Side-chain swaps in a minibinder against a Campylobacterota beta-lactamase

The target was a beta-lactamase from Campylobacterota.

Target sequence: MKKFLLILPLLLFGADKPCTKCNLNKSQMKCEYYLIQKGDTSKAKECVFYADYLDQTKVYGKASWYYLLALKPKKAIEAAKKAIQMGENFAYEYLGDAYLILGDEEAAKKSYQLFKQKVGNTRFFIMHNFKVLSRIYNNFDAKKAEKMLQ

Starting binder sequence: MSSDKEFDKALKKFKKDIVEVIEKFAKKNPEYAKIAKLLIEVVKKTENLDRILSIIAYLSELSPELKEDFIKVLFKFGGSSESFKRYFRR

Modelled complex:
């Protein structure tokens, strides 16, 4: 009970993201809505904008995912590798996703197996992520990704 | 930009749906009704999804039975495992 009273001022009075000219806050929400819910790749620049902010502020695991939504798998690889170096093992999924998109099935399988080994079973929505990627990338095979993860 | 009418409409609905679940929280937890009212105002004003996620996580910890209601609203708008990683571990 007392723990939750300590975070309340941050919830009420915490600052939004620092860049008003670039609409960073709206770009995150637009990326989520257009790329995830709608599958509308014409809006990928919103994901680029937010992914670049995350990369610049060293939030590399999160940046990797938004680079995938941004249709930039090579940048997703770069960010995922940095995240892994910082101990963010969840980024092994995004590394596998990006390699599979780029057609490197051997690297994709290795990355997914490292994800399974280091993260194990997860309650997170990894199958939802595969569905999202299959909608926005013509060359992402969600069934193949699932088998590689097994 | 401010001219994106489709997004503005979707965001308005998303915030309305989140506010409705927070009002349900306030009804179930009268000792927190004033705090819930303040959090509703933050949800209405913010354009920061991470702040909305933080509010949802806070309220879900206080009232776990509403967690699924919040998650359903998030998935209707967008939602991804990274959106939940910091706030809905496990």
């Amino acid at each position: 009970m007392k723990k939750f009273l300590l975070i309340l001022p941050l919830l009420l009075f915490g600052a939004d993201k620092p860049c008003t000219k670039c609409n960073l806050n709206k770009s995150q929400m637009k990326c989520e809505y257009y790329l995830i819910q709608k599958g509308d790749t014409s809006k990928a620049k919103e994901c680029v904008f937010y992914a670049d902010y995350l990369d610049q502020t060293k939030v590399y695991g999160k940046a990797s995912w938004y680079y995938l939504l941004a249709l930039k798998p090579k940048k997703a690889i770069e960010a995922a590798k940095k995240a892994i170096q910082m101990g963010e093992n969840f980024a092994y999924e995004y590394l596998g996703d990006a390699y599979l998109i780029l057609g490197d099935e051997e690297a994709a399988k290795k990355s997914y197996q490292l994800f399974k080994q280091k993260v194990g079973n997860t309650r997170f929505f990894i199958m939802h992520n595969f569905k999202v990627l299959s909608r926005i990338y013509n060359n992402f095979d969600a069934k193949k990704a699932e088998k590689m993860l097994q | 930009m401010s001219s994106d009418k489709e997004f503005d409409k979707a965001l308005k609905k998303f915030k309305k749906d989140i506010v409705e679940v927070i009002e349900k929280f306030a009804k179930k937890n009268p000792e927190y009704a004033k705090i819930a009212k303040l959090l509703i105002e933050v949800v209405k004003k913010t354009e920061n999804l991470d702040r909305i996620l933080s509010i949802i996580a806070y309220l879900s910890e206080l009232s776990p039975e509403l967690k699924e209601d919040f998650i359903k609203v998030l998935f209707k708008f967008g939602g991804s495992s990274e959106s939940f990683k910091r706030y809905f571990r496990r």

All structures and binding effects here are model predictions, so experiments might show something different.

In round 1, Gly79→Asp, taken on its own, appeared to strongly disfavor predicted binding. The binder's loop glycine had hydrogen-bonded through its backbone to target His128. Aspartate lost that bond and put a negative charge near target Glu32, so repulsion was a likely part of the cost. The starting design remained the parent, the best design so far and the base for the next swap.

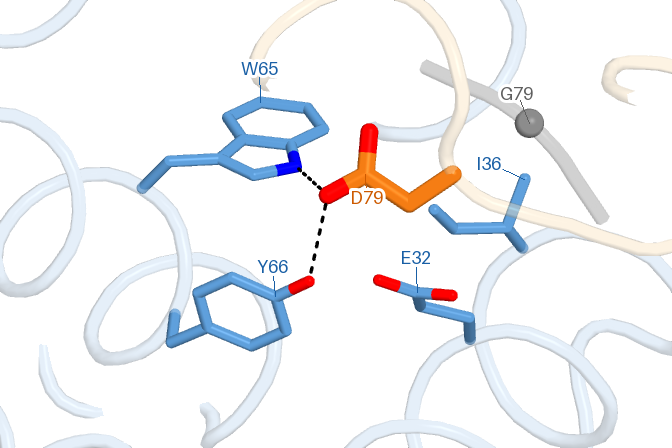
Gly79→Asp, with the old residue in gray, the new one in orange, and target Glu32, Ile36, Trp65 and Tyr66 in blue. In every panel, a dashed line is a polar contact in that particular model; only those that persist from model to model count as bonds in the text.

Once Lys85→Met was in the sequence in round 2, predicted affinity was about unchanged. The lysine, in the binder's fifth helix, had rested against target Phe90. Methionine kept that contact and also reached target Thr122 and Phe125, while binder Phe75 let go of Phe125. The packing may simply have been redistributed, and the swap was dropped.

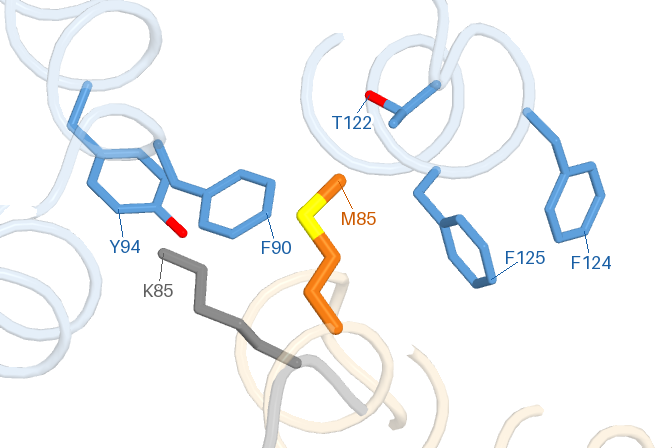
Lys85→Met beside target Phe90, Thr122 and Phe125.

Against the target, round 3's Glu6→Phe variant performed far worse than the parent in the prediction. From the first helix, glutamate had hydrogen-bonded to target Tyr33 and lain against both Tyr33 and Tyr34. An aromatic ring might seem a natural partner for tyrosines, but phenylalanine could not make the hydrogen bond and only grazed them.

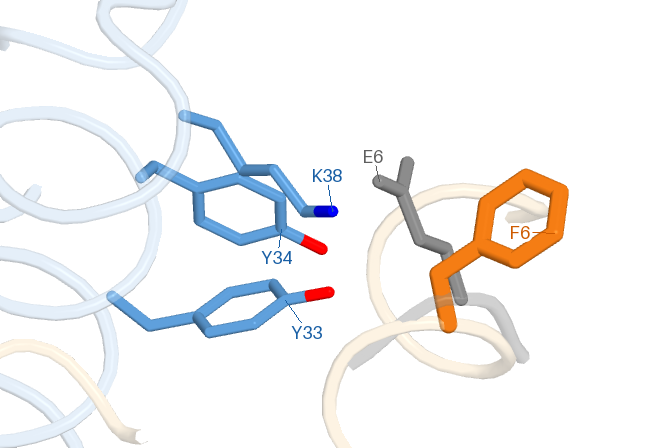
Glu6→Phe with target Tyr33, Tyr34 and Lys38.

According to the structural model, Phe84→Leu in round 4 left binding essentially unaffected. Either side chain at this fifth-helix position sat against target Phe125, which suggests that a hydrophobic group was enough and the ring was optional. Some polar contacts came and went elsewhere, and the parent stayed as it was.

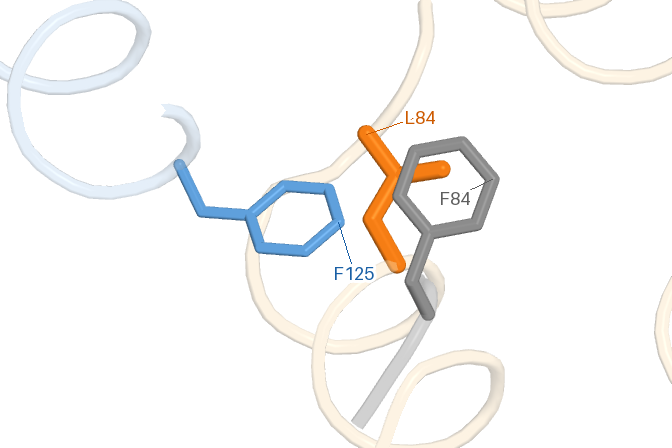
Phe84→Leu next to target Phe125.

Round 5 set Arg51→Met + Ser80→Trp against the parent, and predicted binding came out a tie. In the third helix, methionine gave up arginine's salt bridge to target Asp16 and its hydrogen bond to the backbone of target Gly14. In the loop, tryptophan traded serine's hydrogen bond to target Trp65 for packing against target Phe124, Phe125 and His128. The binder also shifted, losing second-helix contacts with target Leu8 and Leu12. Gains and losses may have cancelled, and neither swap was kept.

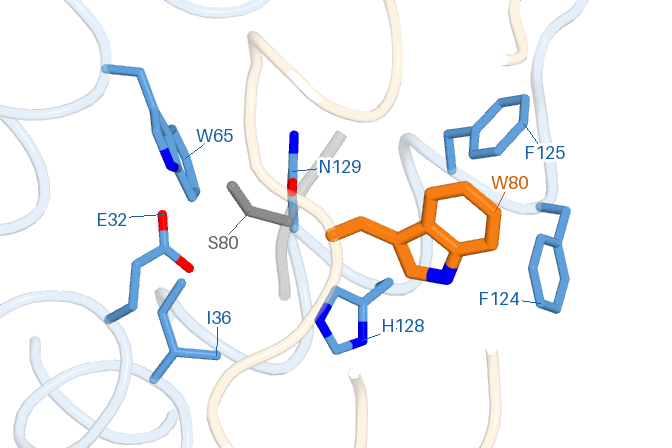
Ser80→Trp among target Trp65, Phe124, Phe125 and His128.

Taken together, Tyr32→Arg + Arg86→Lys in round 6 appeared neutral for predicted binding. The binder's second-helix tyrosine had touched target Met1, whereas arginine found no lasting partner. Binder position 86, in the fifth helix, had none before or after. Both sites seemed peripheral, and the parent was retained.

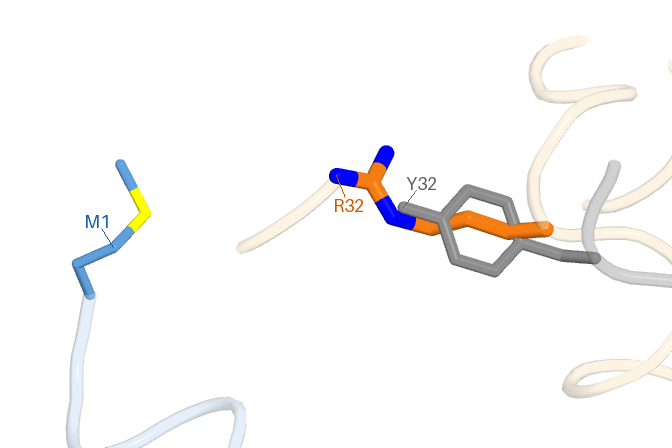
Tyr32→Arg near target Met1.

With Glu47→Asp + Leu62→Lys in the sequence in round 7, predicted affinity was higher. The loop glutamate had only brushed the target, while the shorter aspartate settled against target Lys26, a reasonable neighbor for an acid. In the third helix, leucine had contacted target Phe4, and lysine made no consistent contact. Elsewhere, binder Asn48 met target Asn25, and binder Lys85 formed a salt bridge with target Glu93. Neither swap could be credited separately, and both went into the new parent.

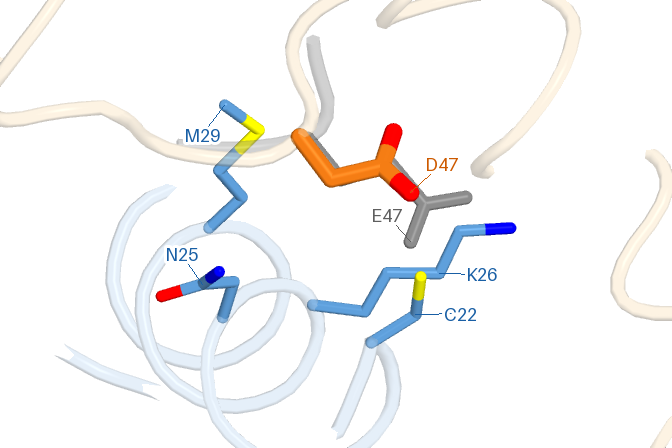
Glu47→Asp with target Cys22, Asn25, Lys26 and Met29.

In round 8, the Asp47→Val + Gly79→Tyr variant was predicted to perform far worse than the parent. Valine exchanged the contact with target Lys26 for a backbone hydrogen bond to target Asn25. Tyrosine lay against target Met29 and Glu32, but glycine's backbone bonds to target Glu32 and His128 were gone. Either swap could have been responsible, although this and round 1 together hint that the loop needed glycine's small size or flexibility.

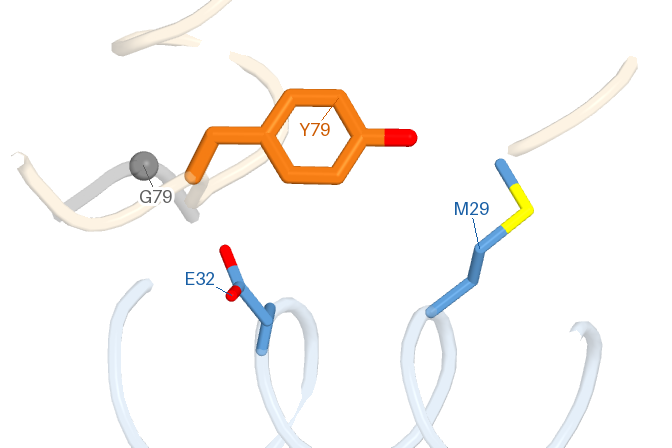
Gly79→Tyr beside target Met29 and Glu32.

According to the model, Ala36→Leu in round 9 increased binding to the target. Neither residue at this second-helix position made lasting contact with the target, so the effect was presumably indirect, perhaps through packing within the binder. The pose moved, bringing binder Phe14 onto target Met29 and binder Leu39 onto target Leu8, while binder Asn48 switched from target Asn25 to Cys19. Leu36 was carried forward with Asp47 and Lys62 as the new parent.

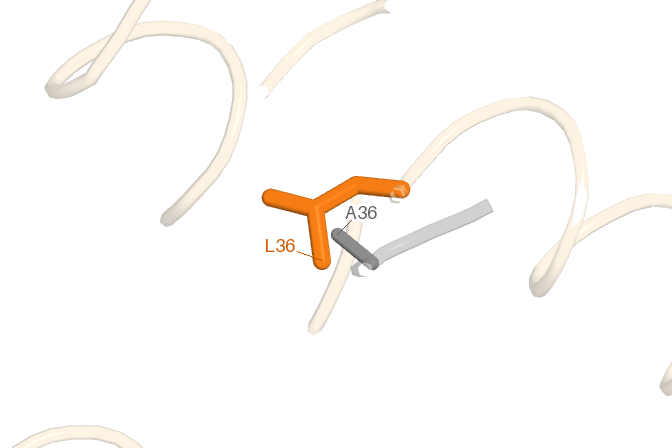
Ala36→Leu, with no target residue close enough to draw.

Round 10 compared Lys85→Met with this parent, and the advantage in predicted binding went to the parent. Lysine now only skimmed target Phe90 and Tyr94, and methionine found none of the packing it had made in round 2. Binder Ser80 also stopped leaning on target Trp65. A swap that had been neutral in one background was costly in another.

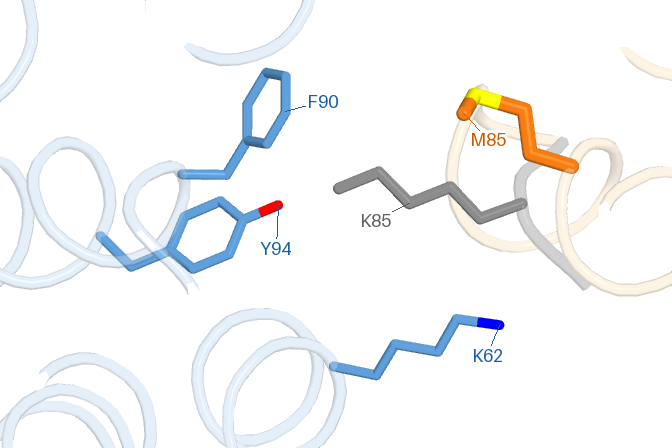
Lys85→Met with target Lys62, Phe90 and Tyr94.

On its own, Ser81→Ala in round 11 appeared to disfavor modelled binding. Both residues sat against target Phe125 from the fifth helix, so the local contacts did not explain the result. Farther away, binder Asp50 lost its hydrogen bond to the backbone of target Thr20 and binder Tyr58 left target Ile7, which may have outweighed new polar contacts with target Asp16.

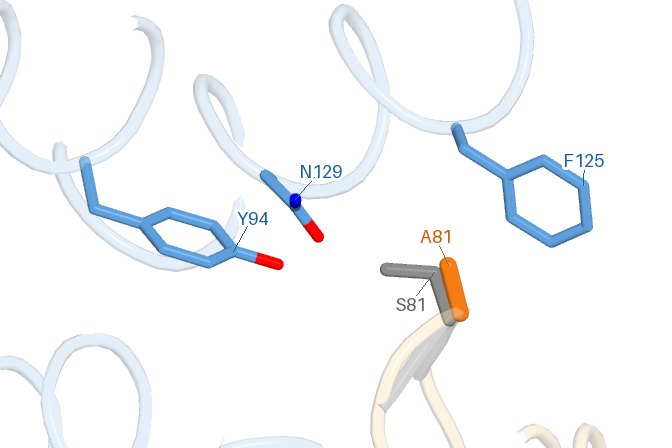
Ser81→Ala near target Tyr94, Phe125 and Asn129.

Once Ser83→Thr was in place in round 12, predicted affinity was much lower. This fifth-helix serine had hydrogen-bonded to target Glu32. Threonine also has a hydroxyl, yet it hardly reached Glu32, possibly because its extra methyl group fitted awkwardly. Binder Asn48 and Asp50 also came away from target Cys19.

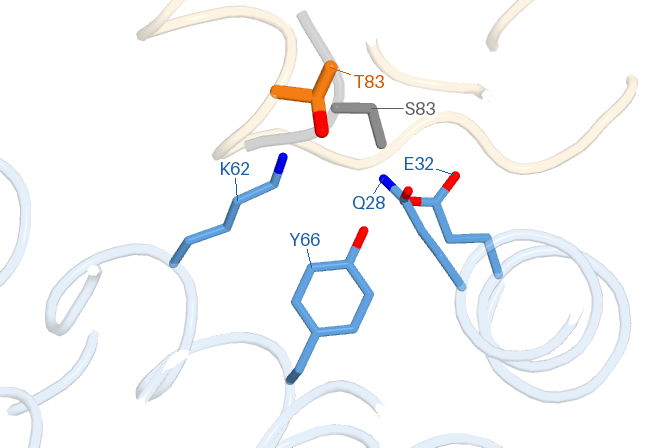
Ser83→Thr with target Gln28, Glu32, Lys62 and Tyr66.

Against the target, round 13's Ser54→Ala + Ser83→Thr variant performed worse than the parent in the model. Binder position 54, in the third helix, only grazed target Leu11 as either residue. This time threonine did hydrogen-bond to target Glu32, but binder Asp50 lost its bonds to the backbone of target Thr20 and Lys21. The setback was milder than with threonine alone, so alanine may have helped accommodate it. Keeping the Glu32 bond was still not enough.

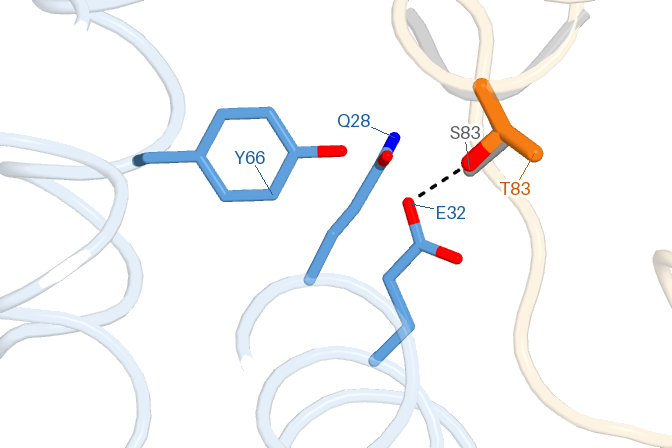
Ser83→Thr beside target Gln28, Glu32 and Tyr66.

In round 14, the model indicated that Lys76→Gly sharply decreased binding. The fourth-helix lysine had scarcely touched target Gln37, and glycine actually gained a backbone hydrogen bond to it. However, glycine tends to destabilize helices, which may have mattered more. Binder Asn48 and Asp50 again lost their hold on target Cys19.

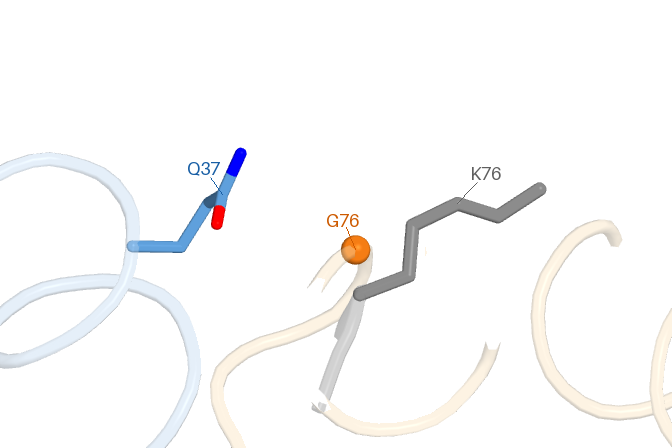
Lys76→Gly next to target Gln37.

Round 15 put Ala10→Glu up against the parent, and predicted binding favored the parent by a wide margin. Both residues lay against target Tyr33 from the first helix, but a long, charged side chain was plausibly a poor fit where a methyl group had sufficed. The contacts that disappeared were elsewhere, between binder Asn48 and Asp50 and the target loop at Cys19 and Thr20.

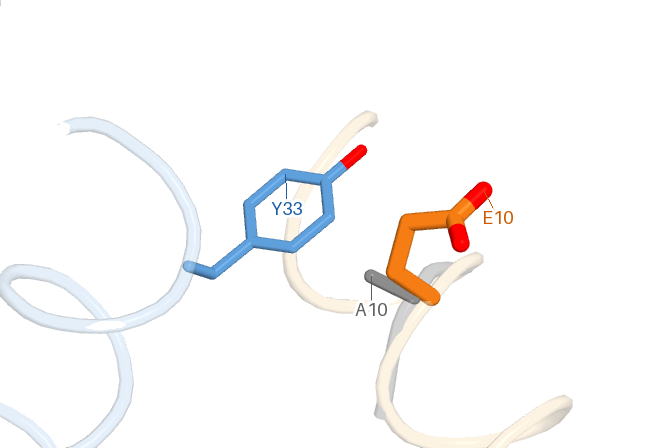
Ala10→Glu beside target Tyr33.

Taken as a pair, Lys28→Glu + Lys85→Glu in round 16 appeared to disfavor predicted binding. Binder position 28, in the first helix, stayed out of the interface. At binder position 85, glutamate met target Lys62 in place of lysine's glancing contacts with target Phe90 and Tyr94. Meanwhile, binder Phe7 lost its packing against target Tyr33. That loss may have contributed, but the two charge reversals could not be judged separately.

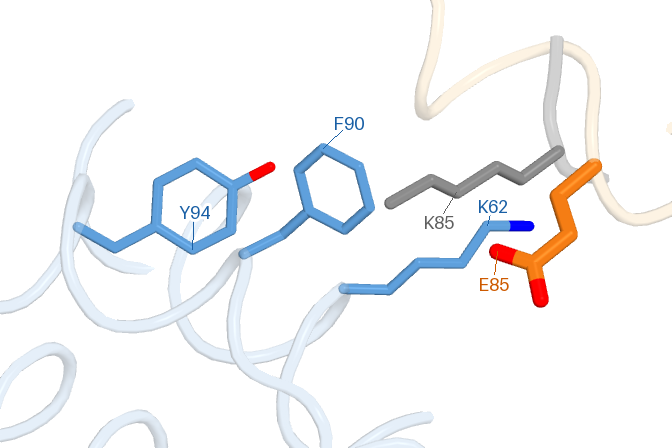
Lys85→Glu with target Lys62, Phe90 and Tyr94.

With Lys62→Ile in the binder in round 17, predicted affinity was much lower. In this parent the lysine rested on target Phe4, and isoleucine did too, so that contact offered no explanation. Binder Asn48 and Asp50 left target Cys19, and Asp50 formed a salt bridge with the target's own Lys62. The rearrangement may have cost more than a more hydrophobic side chain could repay.

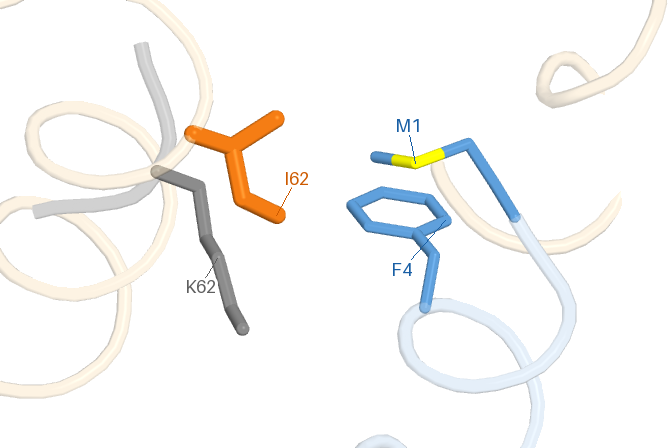
Lys62→Ile near target Met1 and Phe4, with the old binder laid onto the new pose.

In round 18, the Lys76→Gly + Phe84→Tyr variant was predicted to perform far worse than the parent. Glycine again bonded through its backbone to target Gln37, while tyrosine lost phenylalanine's contact with target Phe125. Binder Ile35 and Leu39 also came off target Leu8. Since the glycine swap had been very costly alone, the tyrosine's share was unclear.

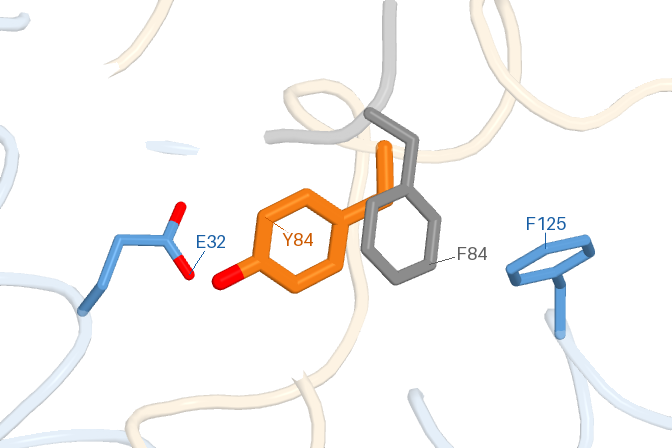
Phe84→Tyr with target Glu32 and Phe125.

The best design overall was the parent from round 9, carrying Glu47→Asp + Leu62→Lys + Ala36→Leu. It was predicted to bind better than the starting design, and its interface was modelled with confidence.

Final binder sequence: MSSDKEFDKALKKFKKDIVEVIEKFAKKNPEYAKILKLLIEVVKKTDNLDRILSIIAYLSEKSPELKEDFIKVLFKFGGSSESFKRYFRR

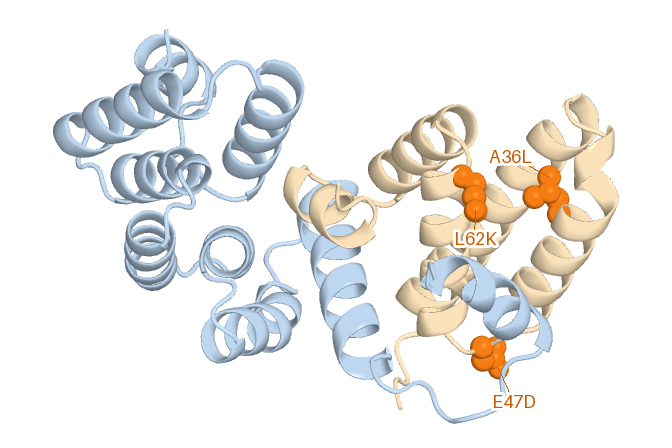
The whole final complex, with the target in pale blue, the binder in pale orange and the side chains that differ from the start as orange spheres.

The predictions favored a binder that covered several hydrophobic patches. Binder Phe7, Ala10, Leu11, Phe14 and Phe77 gathered around target Met29 and Tyr33. Binder Ile35, Leu38, Leu39, Val42, Ile55 and Tyr58 lined the target helix bearing Ile7, Leu8, Leu11 and Leu12. Target Phe125 suited a hydrophobic residue at binder position 84, where phenylalanine and leucine did about equally well in the starting background. The preferred binder also had leucine at 36, away from the interface, along with aspartate at 47 and lysine at 62.

Around that packing, the predictions favored well-placed polar groups and small residues on the binder: glutamate at 6 for the hydrogen bond to target Tyr33, alanine at 10, glycine at 79, and serine at 81 and 83, the latter bonding to target Glu32. Binder Ser80 and Glu82 engaged target Trp65, with Glu82 also bonding to target Tyr94. The hold of binder Asn48 and Asp50 on the target loop from Cys19 to Lys21 looked worth protecting, since many poorer variants lost part of it, even through swaps made elsewhere.

The predictions argued against an acid at binder position 10 or 79, phenylalanine at 6, threonine at 83, isoleucine at 62, glycine in the helix at 76, and probably bulk at 79. In the final background, binder Lys85 was also best left alone. A new hydrogen bond or salt bridge was often too little to rescue predicted binding when existing contacts were lost.